# Mutations in a minibinder against a flavodoxin family protein

The target was a flavodoxin family protein from Erythrobacteraceae.

Target sequence: MSGTLILKFHPGYQPSKLNLAMTEAVSGMAGVDVVDMYALYPHEDDLKAAEEFEVGRLCRAERLCVQFPVHWFASTPRAMAWQDLVLNRMFFLRPDEGKALRGLPLMISATAGQGRETYRPGGENLYPLEELLRPWECTANQGHFAWHPPFLAYGADDLDDTGRAEVARHFARHIAQFAAATRS

Starting binder sequence: DEEESERIREILERAKEYIKNNTQFRDLRELIDWALEKGDEEAPIIALRYLIYKMRDNPSKLKEILS

Structure prediction before any mutation:
């Protein structure tokens, strides 16, 4: 049985100082397991070969955070592949496995390179991340997860070291609050 | 090939012993256990890749494990 599982879907070919700071801020926390899904599965076929292992990982988790940078108003390709391979299996192909997901606390954590001012009416990206990422709430509903407030960070491209440290501290606090609110 | 597959499994057994009491390698330990039990040729390669990644900051110990 695992505590907080953080599945990190940040591609290694797009390094991020903010992603690194956030990862470091939570990696020492008791009961938190951070898994670098792009390092583990650099190609989608690697993930396909390990579907069974990833199903088992979810069945052992007490709460789940899916972490990604925003790519094209959504999650990264590997996060989409994970849904299509692992969640599709658990939701529809082998629903007995999917019983483990019922009531599992789920949150997402998303980081965007551009600032909050671009993610609004009149801005370049039109909508706030809360609206653009609603499909994740739909996924949570489909699998009968217990949906929890997301962590959303804007302006990663413009942060300095102090700003990154502040966001990372807030992320660690949010993860701790998520764990406290969902302790059984 | 069979000889290479057996070598990879030996490497994974050494890695498992090295990391067995370190909670920061829990995900790697669980992956190695799964790969060694599955009995195919693909799972050990996945585990080996992640081992190399997870130990990238300790190259001398990694070299020892890989030898």
């Amino acid at each position: 049985m695992s505590g907080t599982l953080i599945l990190k879907f940040h591609p290694g070919y797009q390094p991020s100082k903010l992603n690194l700071a956030m990862t470091e801020a939570v990696s020492g926390m008791a009961g938190v397991d951070v898994v670098d899904m792009y390092a583990l599965y650099p190609h989608e076929d690697d993930l396909k070969a390990a579907e069974e292992f990833e199903v088992g990982r979810l069945c052992r988790a007490e709460r789940l955070c899916v972490q990604f940078p925003v790519h094209w108003f959504a999650s990264t390709p590997r996060a989409m592949a994970w849904q299509d391979l692992v969640l599709n299996r658990m939701f529809f192909l082998r629903p007995d496995e999917g019983k483990a997901l019922r009531g599992l606390p789920l949150m997402i954590s998303a980081t965007a390179g551009q600032g909050r001012e671009t993610y609004r009416p009149g801005g370049e990206n039109l909508y706030p991340l809360e609206e653009l990422l609603r499909p994740w709430e739909c996924t949570a509903n489909q699998g009968h997860f217990a949906w929890h407030p997301p962590f959303l960070a804007y302006g990663a491209d413009d942060l300095d070291d102090t700003g990154r440290a502040e966001v990372a501290r807030h992320f660690a606090r949010h993860i701790a609050q998520f764990a406290a609110a969902t302790r059984s | 090939d069979e000889e290479e597959s057996e070598r990879i499994r030996e490497i994974l057994e050494r890695a498992k012993e090295y990391i067995k009491n370190n909670t920061q390698f829990r995900d790697l330990r669980e992956l190695i256990d799964w790969a060694l039990e599955k009995g195919d040729e693909e799972a050990p390669i996945i585990a080996l890749r992640y081992l190399i990644y997870k130990m990238r900051d300790n190259p001398s110990k990694l070299k020892e494990i890989l030898s």

All structures and outcomes here are model predictions, and experiments might show different effects on binding.

## Y50W

The Y50W mutant scored far below the starting design, the initial running best. In binder helix 3, Y50 had rested against target A39 and L40, whereas the mutant could not be placed reliably on the target. The larger indole ring may have fitted this site poorly.

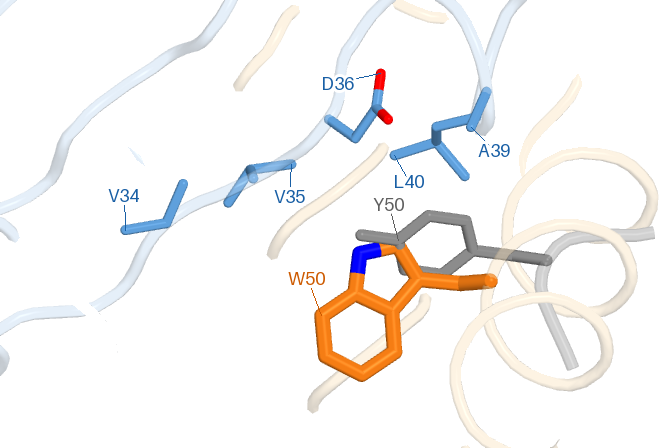
Y50W laid onto the earlier pose near target D36, A39 and L40, with the old side chain gray, the new one orange and target residues blue. Only one of the repeated predictions is pictured each time, with dashes for its possible hydrogen bonds; the text counts only contacts that most of the models share.

## L31M, I46L and R49I

Together, L31M, I46L and R49I scored far below the running best, with no dependable pose. Binder L31, in helix 2, had contacted target F53, while I46 in helix 3 had only grazed the surface. Binder R49 had lain against target P42 and formed a salt bridge with D46. Isoleucine cannot form that bridge, although no single mutation could be blamed.

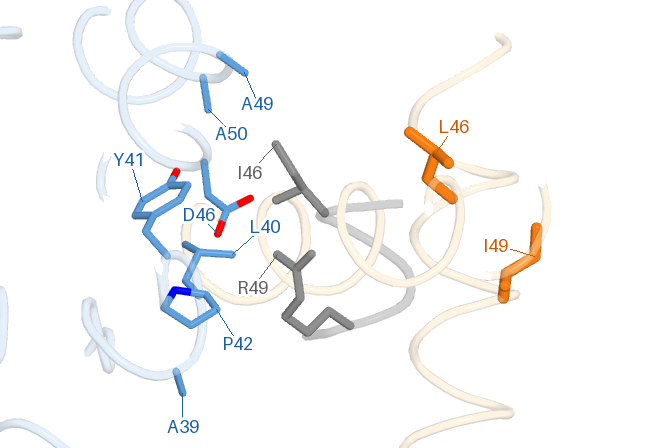
R49I and I46L laid onto the earlier pose near target L40, P42 and D46.

## P44Y

P44Y scored far below the running best. Neither residue at this helix 3 position made lasting contact with the target, and binder I46 even gained a contact with target D46. The contacts did not explain the loss.

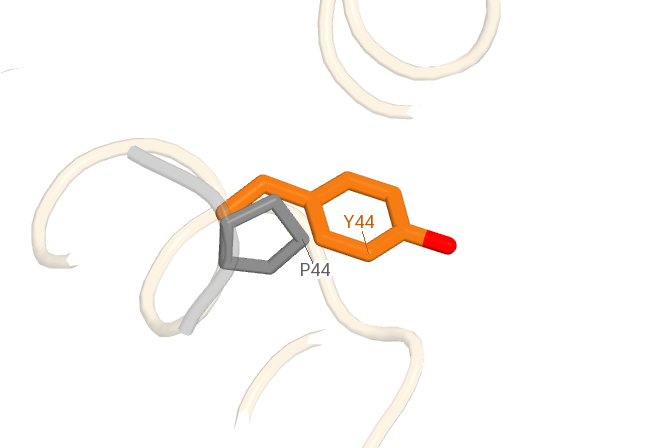
P44Y, with no target residue close enough to be drawn.

## R49K

R49K left the binder scoring far below the running best. Arginine had contacted target P42 and paired with D46, but lysine only brushed D46. Positive charge alone therefore seemed insufficient, and arginine's longer reach and broad guanidinium group probably mattered.

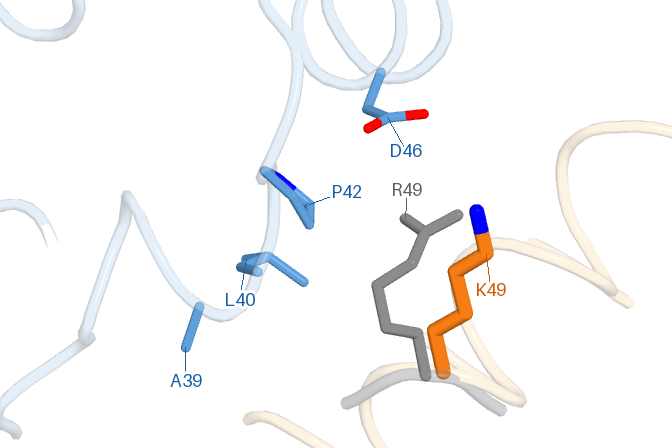
R49K near target P42 and D46.

## D27L, W34H and K38Y

The mutant carrying D27L, W34H and K38Y, all in helix 2, scored far below the running best. Its placement was uncertain. Binder D27 and K38 had made only marginal contacts, whereas W34 had covered target A50 and F53. A smaller, more polar histidine may have covered that hydrophobic patch poorly, but this was not tested alone.

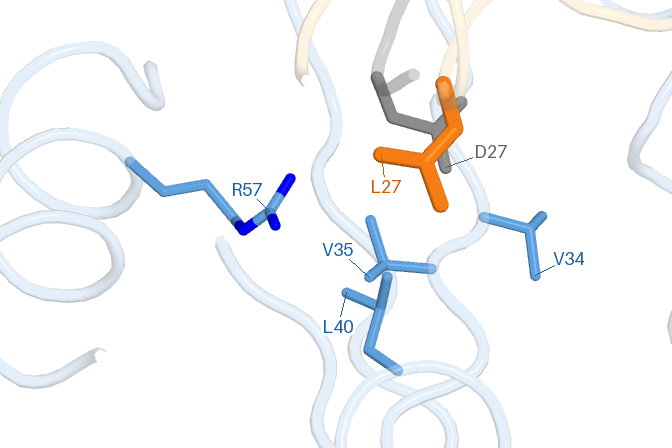
D27L near target V34, V35, L40 and R57.

## E30Y, E41L and L51A

Combining E30Y, E41L and L51A gave a mutant that scored far above the running best and replaced it. In helix 2, binder E30 had contacted target F53 and formed a salt bridge with R60. Y30 gave up the bridge and lay against both residues, as suits a ring that can pack with aromatic and arginine side chains.

Binder positions 41 (in a loop) and 51 (in helix 3) had no lasting target contact before or after. Elsewhere, binder D27 gained a salt bridge with target R57, binder I46 met target D46, and binder Y50 hydrogen-bonded to the backbone of target D36. Y30 offered the most direct explanation, but the gain could be credited only to the three mutations together.

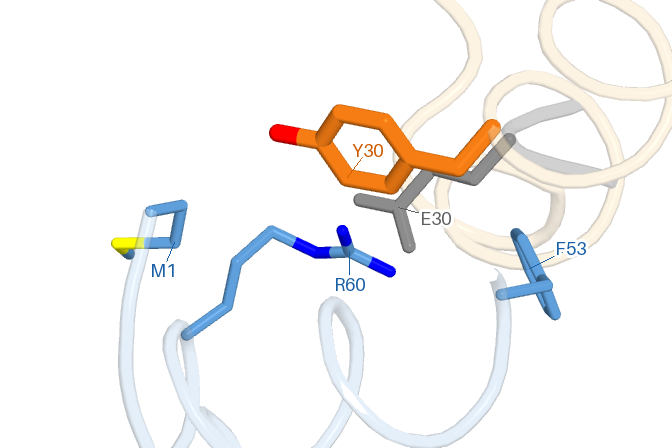
E30Y near target M1, F53 and R60.

## R29H

R29H scored far below the new running best, and its pose was unreliable. Binder R29, in helix 2, had made no sustained contact with the target, so the contacts offered no explanation.

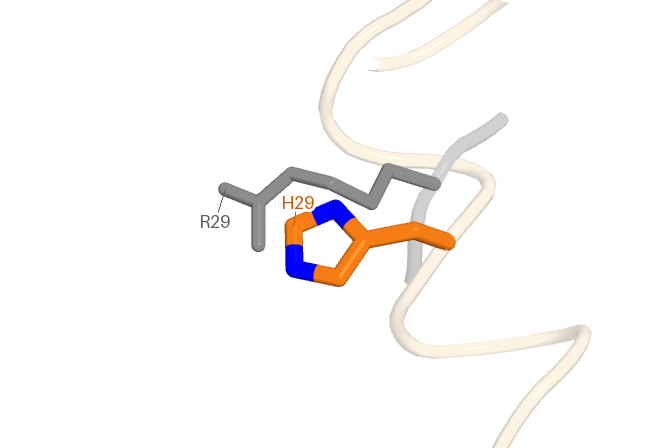
R29H laid onto the earlier pose, with no target residue close enough to be drawn.

## D27Q, E42Y and Y53N

With D27Q, E42Y and Y53N, the binder scored far below the running best. Q27 exchanged the salt bridge to target R57 for hydrogen bonds to D33 and R57 and a contact with V35. In helix 3, Y42 touched target A49, as E42 had. Binder Y53, in the same helix, had hydrogen-bonded to target D36 and rested against D36 and A39, and the shorter asparagine kept none of this. That loss was a plausible cause, though it was not isolated.

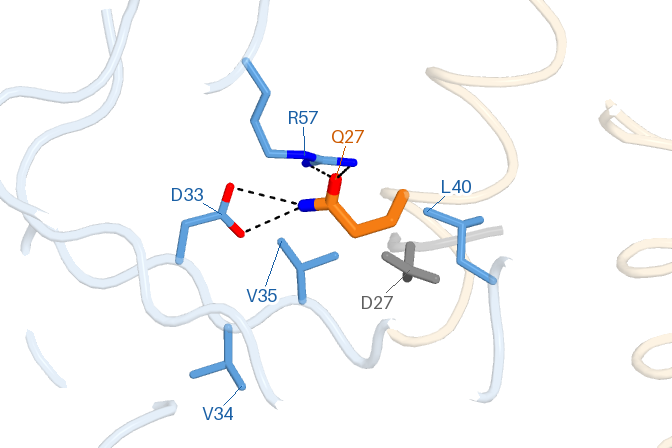
D27Q near target D33, V35 and R57, with the old binder laid onto the new pose.

## R26M, D27W and I46L

R26M, D27W and I46L together scored far below the running best, leaving the binding mode unresolved. In helix 2, binder R26 and D27 had formed salt bridges with target D33 and R57, respectively, while binder I46 had contacted target D46. Placing hydrophobic side chains opposite the charged D33 and R57 may have contributed.

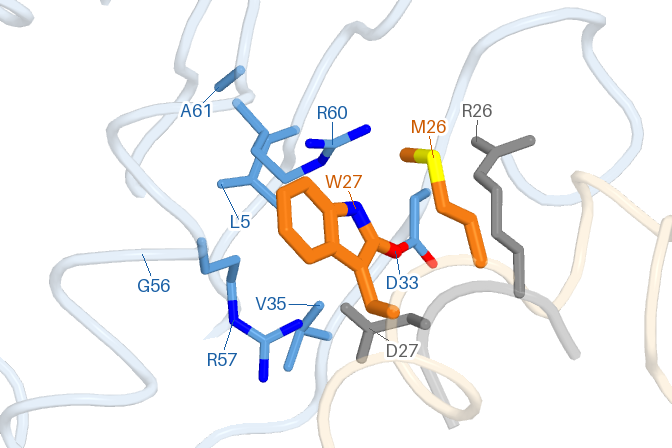
D27W and R26M near target D33, V35, R57 and R60.

## Y53K

On its own, Y53K scored far below the running best. Lysine only skimmed target A39, losing tyrosine's hydrogen bond and packing with target D36 despite being opposite in charge to that aspartate. Taken with the Y53N mutant, this suggested that the site favored a ring carrying a hydroxyl.

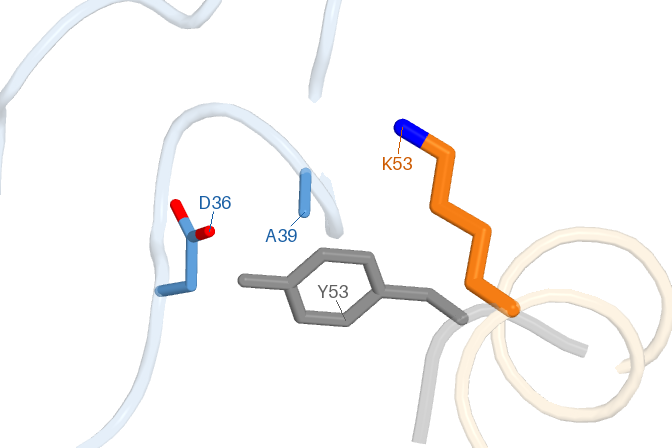
Y53K near target D36 and A39.

## Y50W in the Y30 background

Made in the current running best, Y50W scored far below it. Tryptophan contacted target V35 and D36 as well as A39 and L40, but lacked tyrosine's hydrogen bond to the D36 backbone. Binder W34 gained a hydrogen bond to target E52. However, binder R26 lost its bridge to target D33, binder D27 came close to that like-charged residue, and binder L31 lost contact with target L40. The bulkier ring appeared to disturb the surrounding interface.

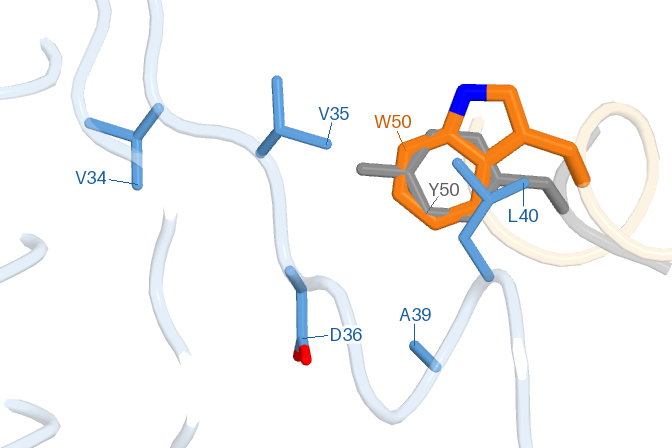
Y50W near target V35, D36, A39 and L40.

## L31F, K38M and I46M

The combination of L31F, K38M and I46M scored far below the running best and yielded no trustworthy complex. Binder L31 had contacted target L40 and F53, binder K38 had hydrogen-bonded to the backbone of target A49, and binder I46 had touched target D46. Phenylalanine may have crowded its site, and methionine could not replace lysine's hydrogen bond, but these effects were not separated.

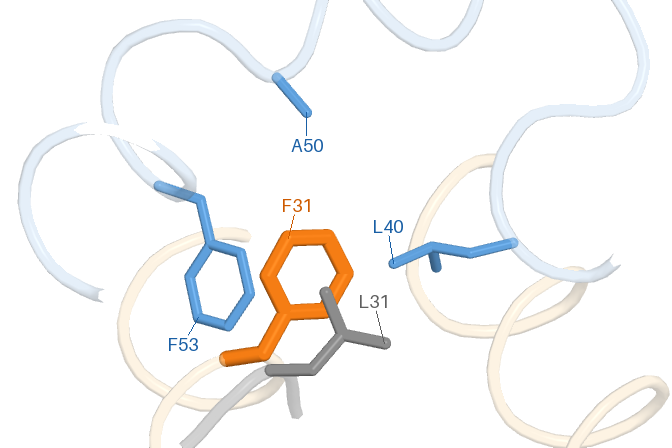
L31F laid onto the earlier pose near target L40, A50 and F53.

## Y30E, R49K and Y50I

A mutant with Y30E, R49K and Y50I scored far below the running best. It had no well-defined pose. The mutations removed the ring lying against target F53 and R60, the arginine engaging target P42, D46 and the L40 backbone, and the hydroxyl bonded to the target D36 backbone. R49K had already been unfavorable alone, so the cost of the other two remained unclear.

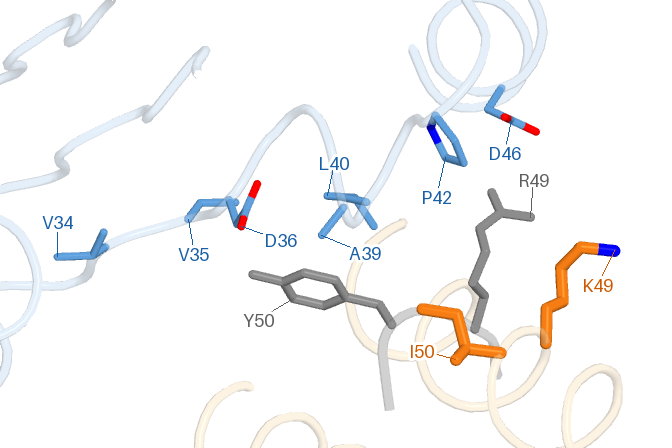
Y50I and R49K laid onto the earlier pose near target D36, L40, P42 and D46.

## D27Q

D27Q alone scored above the running best and was carried forward. Aspartate had formed a salt bridge with target R57, whereas glutamine hydrogen-bonded to both D33 and R57 and lay against D33 and V35. A neutral amide can donate and accept hydrogen bonds, which probably suited a position between opposite charges. The earlier drop with D27Q, E42Y and Y53N thus likely arose from the other mutations.

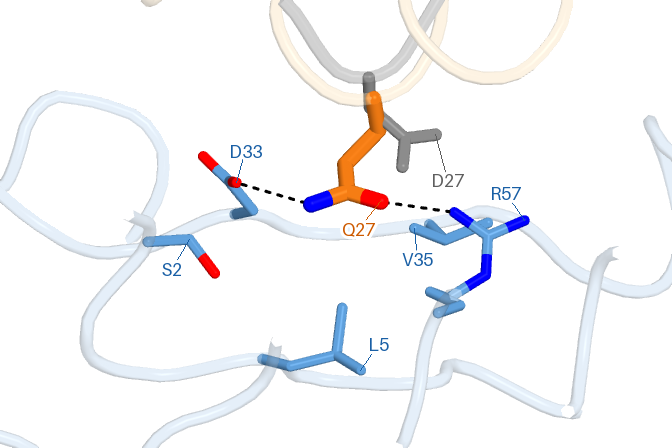
D27Q near target D33, V35 and R57.

## Q27D, R29Y and K54Q

Q27D, R29Y and K54Q jointly scored far below the running best. Aspartate restored the bridge to target R57 and touched V35 and L40, but lost the bond to D33. Binder position 29 still had no lasting target contact, and position 54 in helix 3 lost its faint contact with target V34.

The pose shifted, bringing binder W34 and K38 onto target E52, while binder Y30, L31 and W34 lost contact with target R60, L40 and A50, respectively. Reversing D27Q probably accounted for part of the drop.

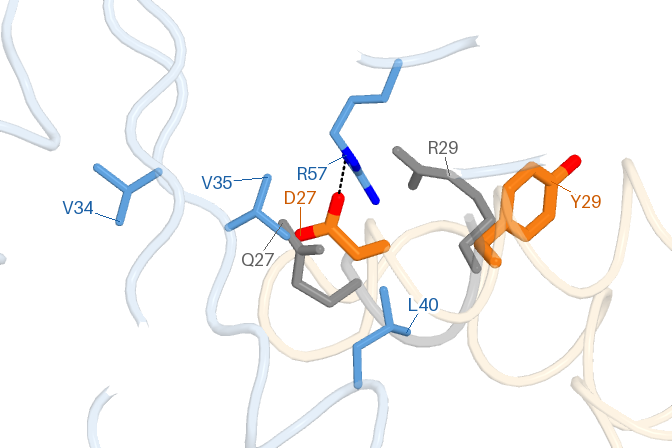
Q27D and R29Y with target V34, V35, L40 and R57, the old binder laid onto the new pose.

## N58E

N58E scored about level with the running best and was not kept. Neither side chain at this binder loop position engaged the target consistently, in keeping with the neutral outcome.

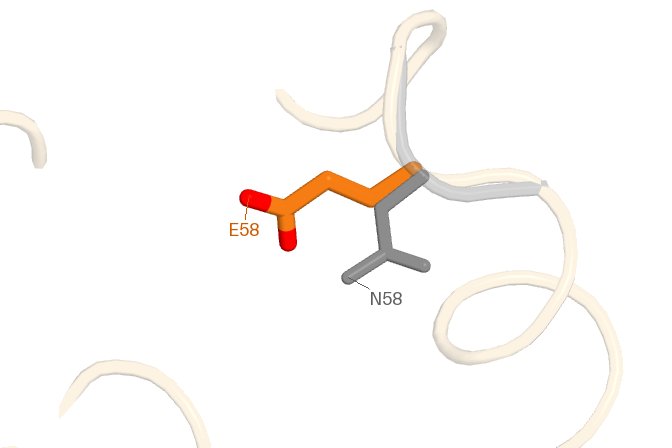
N58E, with no target residue close enough to be drawn.

## Y30F, L31F and R49Q

The Y30F, L31F and R49Q mutant scored far below the running best and could not be positioned with confidence. It removed the hydroxyl from the ring contacting target F53 and R60, enlarged the side chain against target L40 and F53, and eliminated the charge paired with target D46. Any of these could have contributed.

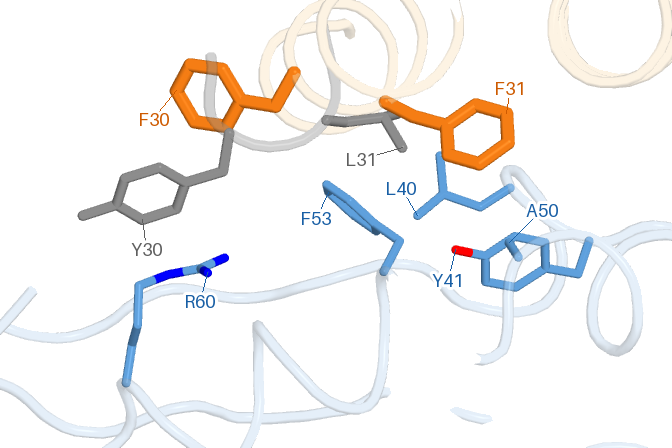
L31F and Y30F near target L40, A50, F53 and R60.

## R29H in the Q27 background

R29H again scored far below the running best, with an uncertain pose. Binder R29 still had no persistent target contact. An effect on the binder's own structure was possible but not demonstrated.

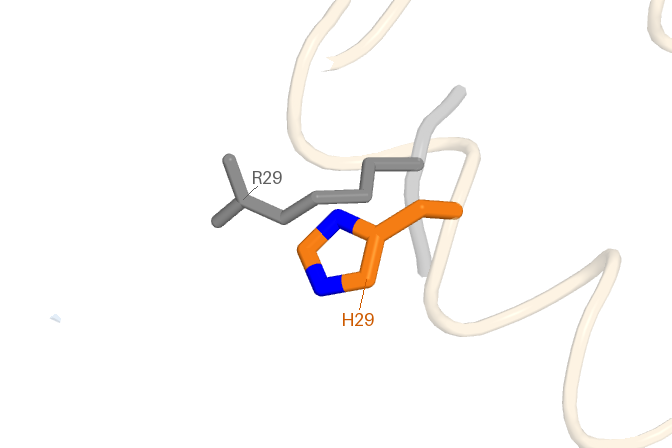
R29H laid onto the earlier pose, with no target residue close enough to be drawn.

## The overall best design

The best design carried D27Q, E30Y, E41L and L51A. It scored far above the starting design, and its interface was predicted with confidence.

Final binder sequence: DEEESERIREILERAKEYIKNNTQFRQLRYLIDWALEKGDLEAPIIALRYAIYKMRDNPSKLKEILS

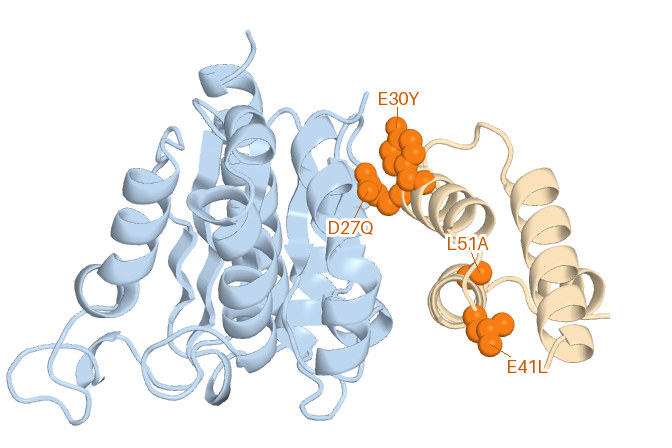
The final complex, with the target pale blue, the binder pale orange and side chains that differ from the start as orange spheres.

## What the predictions favored for this target

Binder helices 2 and 3 carried the interface. In helix 2, the predictions favored a neutral amide at position 27, linking target D33 and R57, beside the salt bridge from binder R26 to target D33. Binder Y30, L31 and W34 supplied aromatic and aliphatic surface around target F53, although none of these was varied alone.

In helix 3, the predictions favored arginine at position 49 for target P42, D46 and the L40 backbone, with binder I46 also against D46. They favored tyrosines at positions 50 and 53, each combining ring packing near target A39 with a hydrogen bond to target D36, through its backbone in the case of Y50.

The single mutations to avoid were lysine at binder position 49 or 53 and tryptophan at 50, along with R29H and P44Y, whose predicted costs the contacts did not explain. Larger or more hydrophobic residues at binder positions 27 and 31, such as tryptophan and phenylalanine, also fared poorly, but only in combinations that left their own effects uncertain.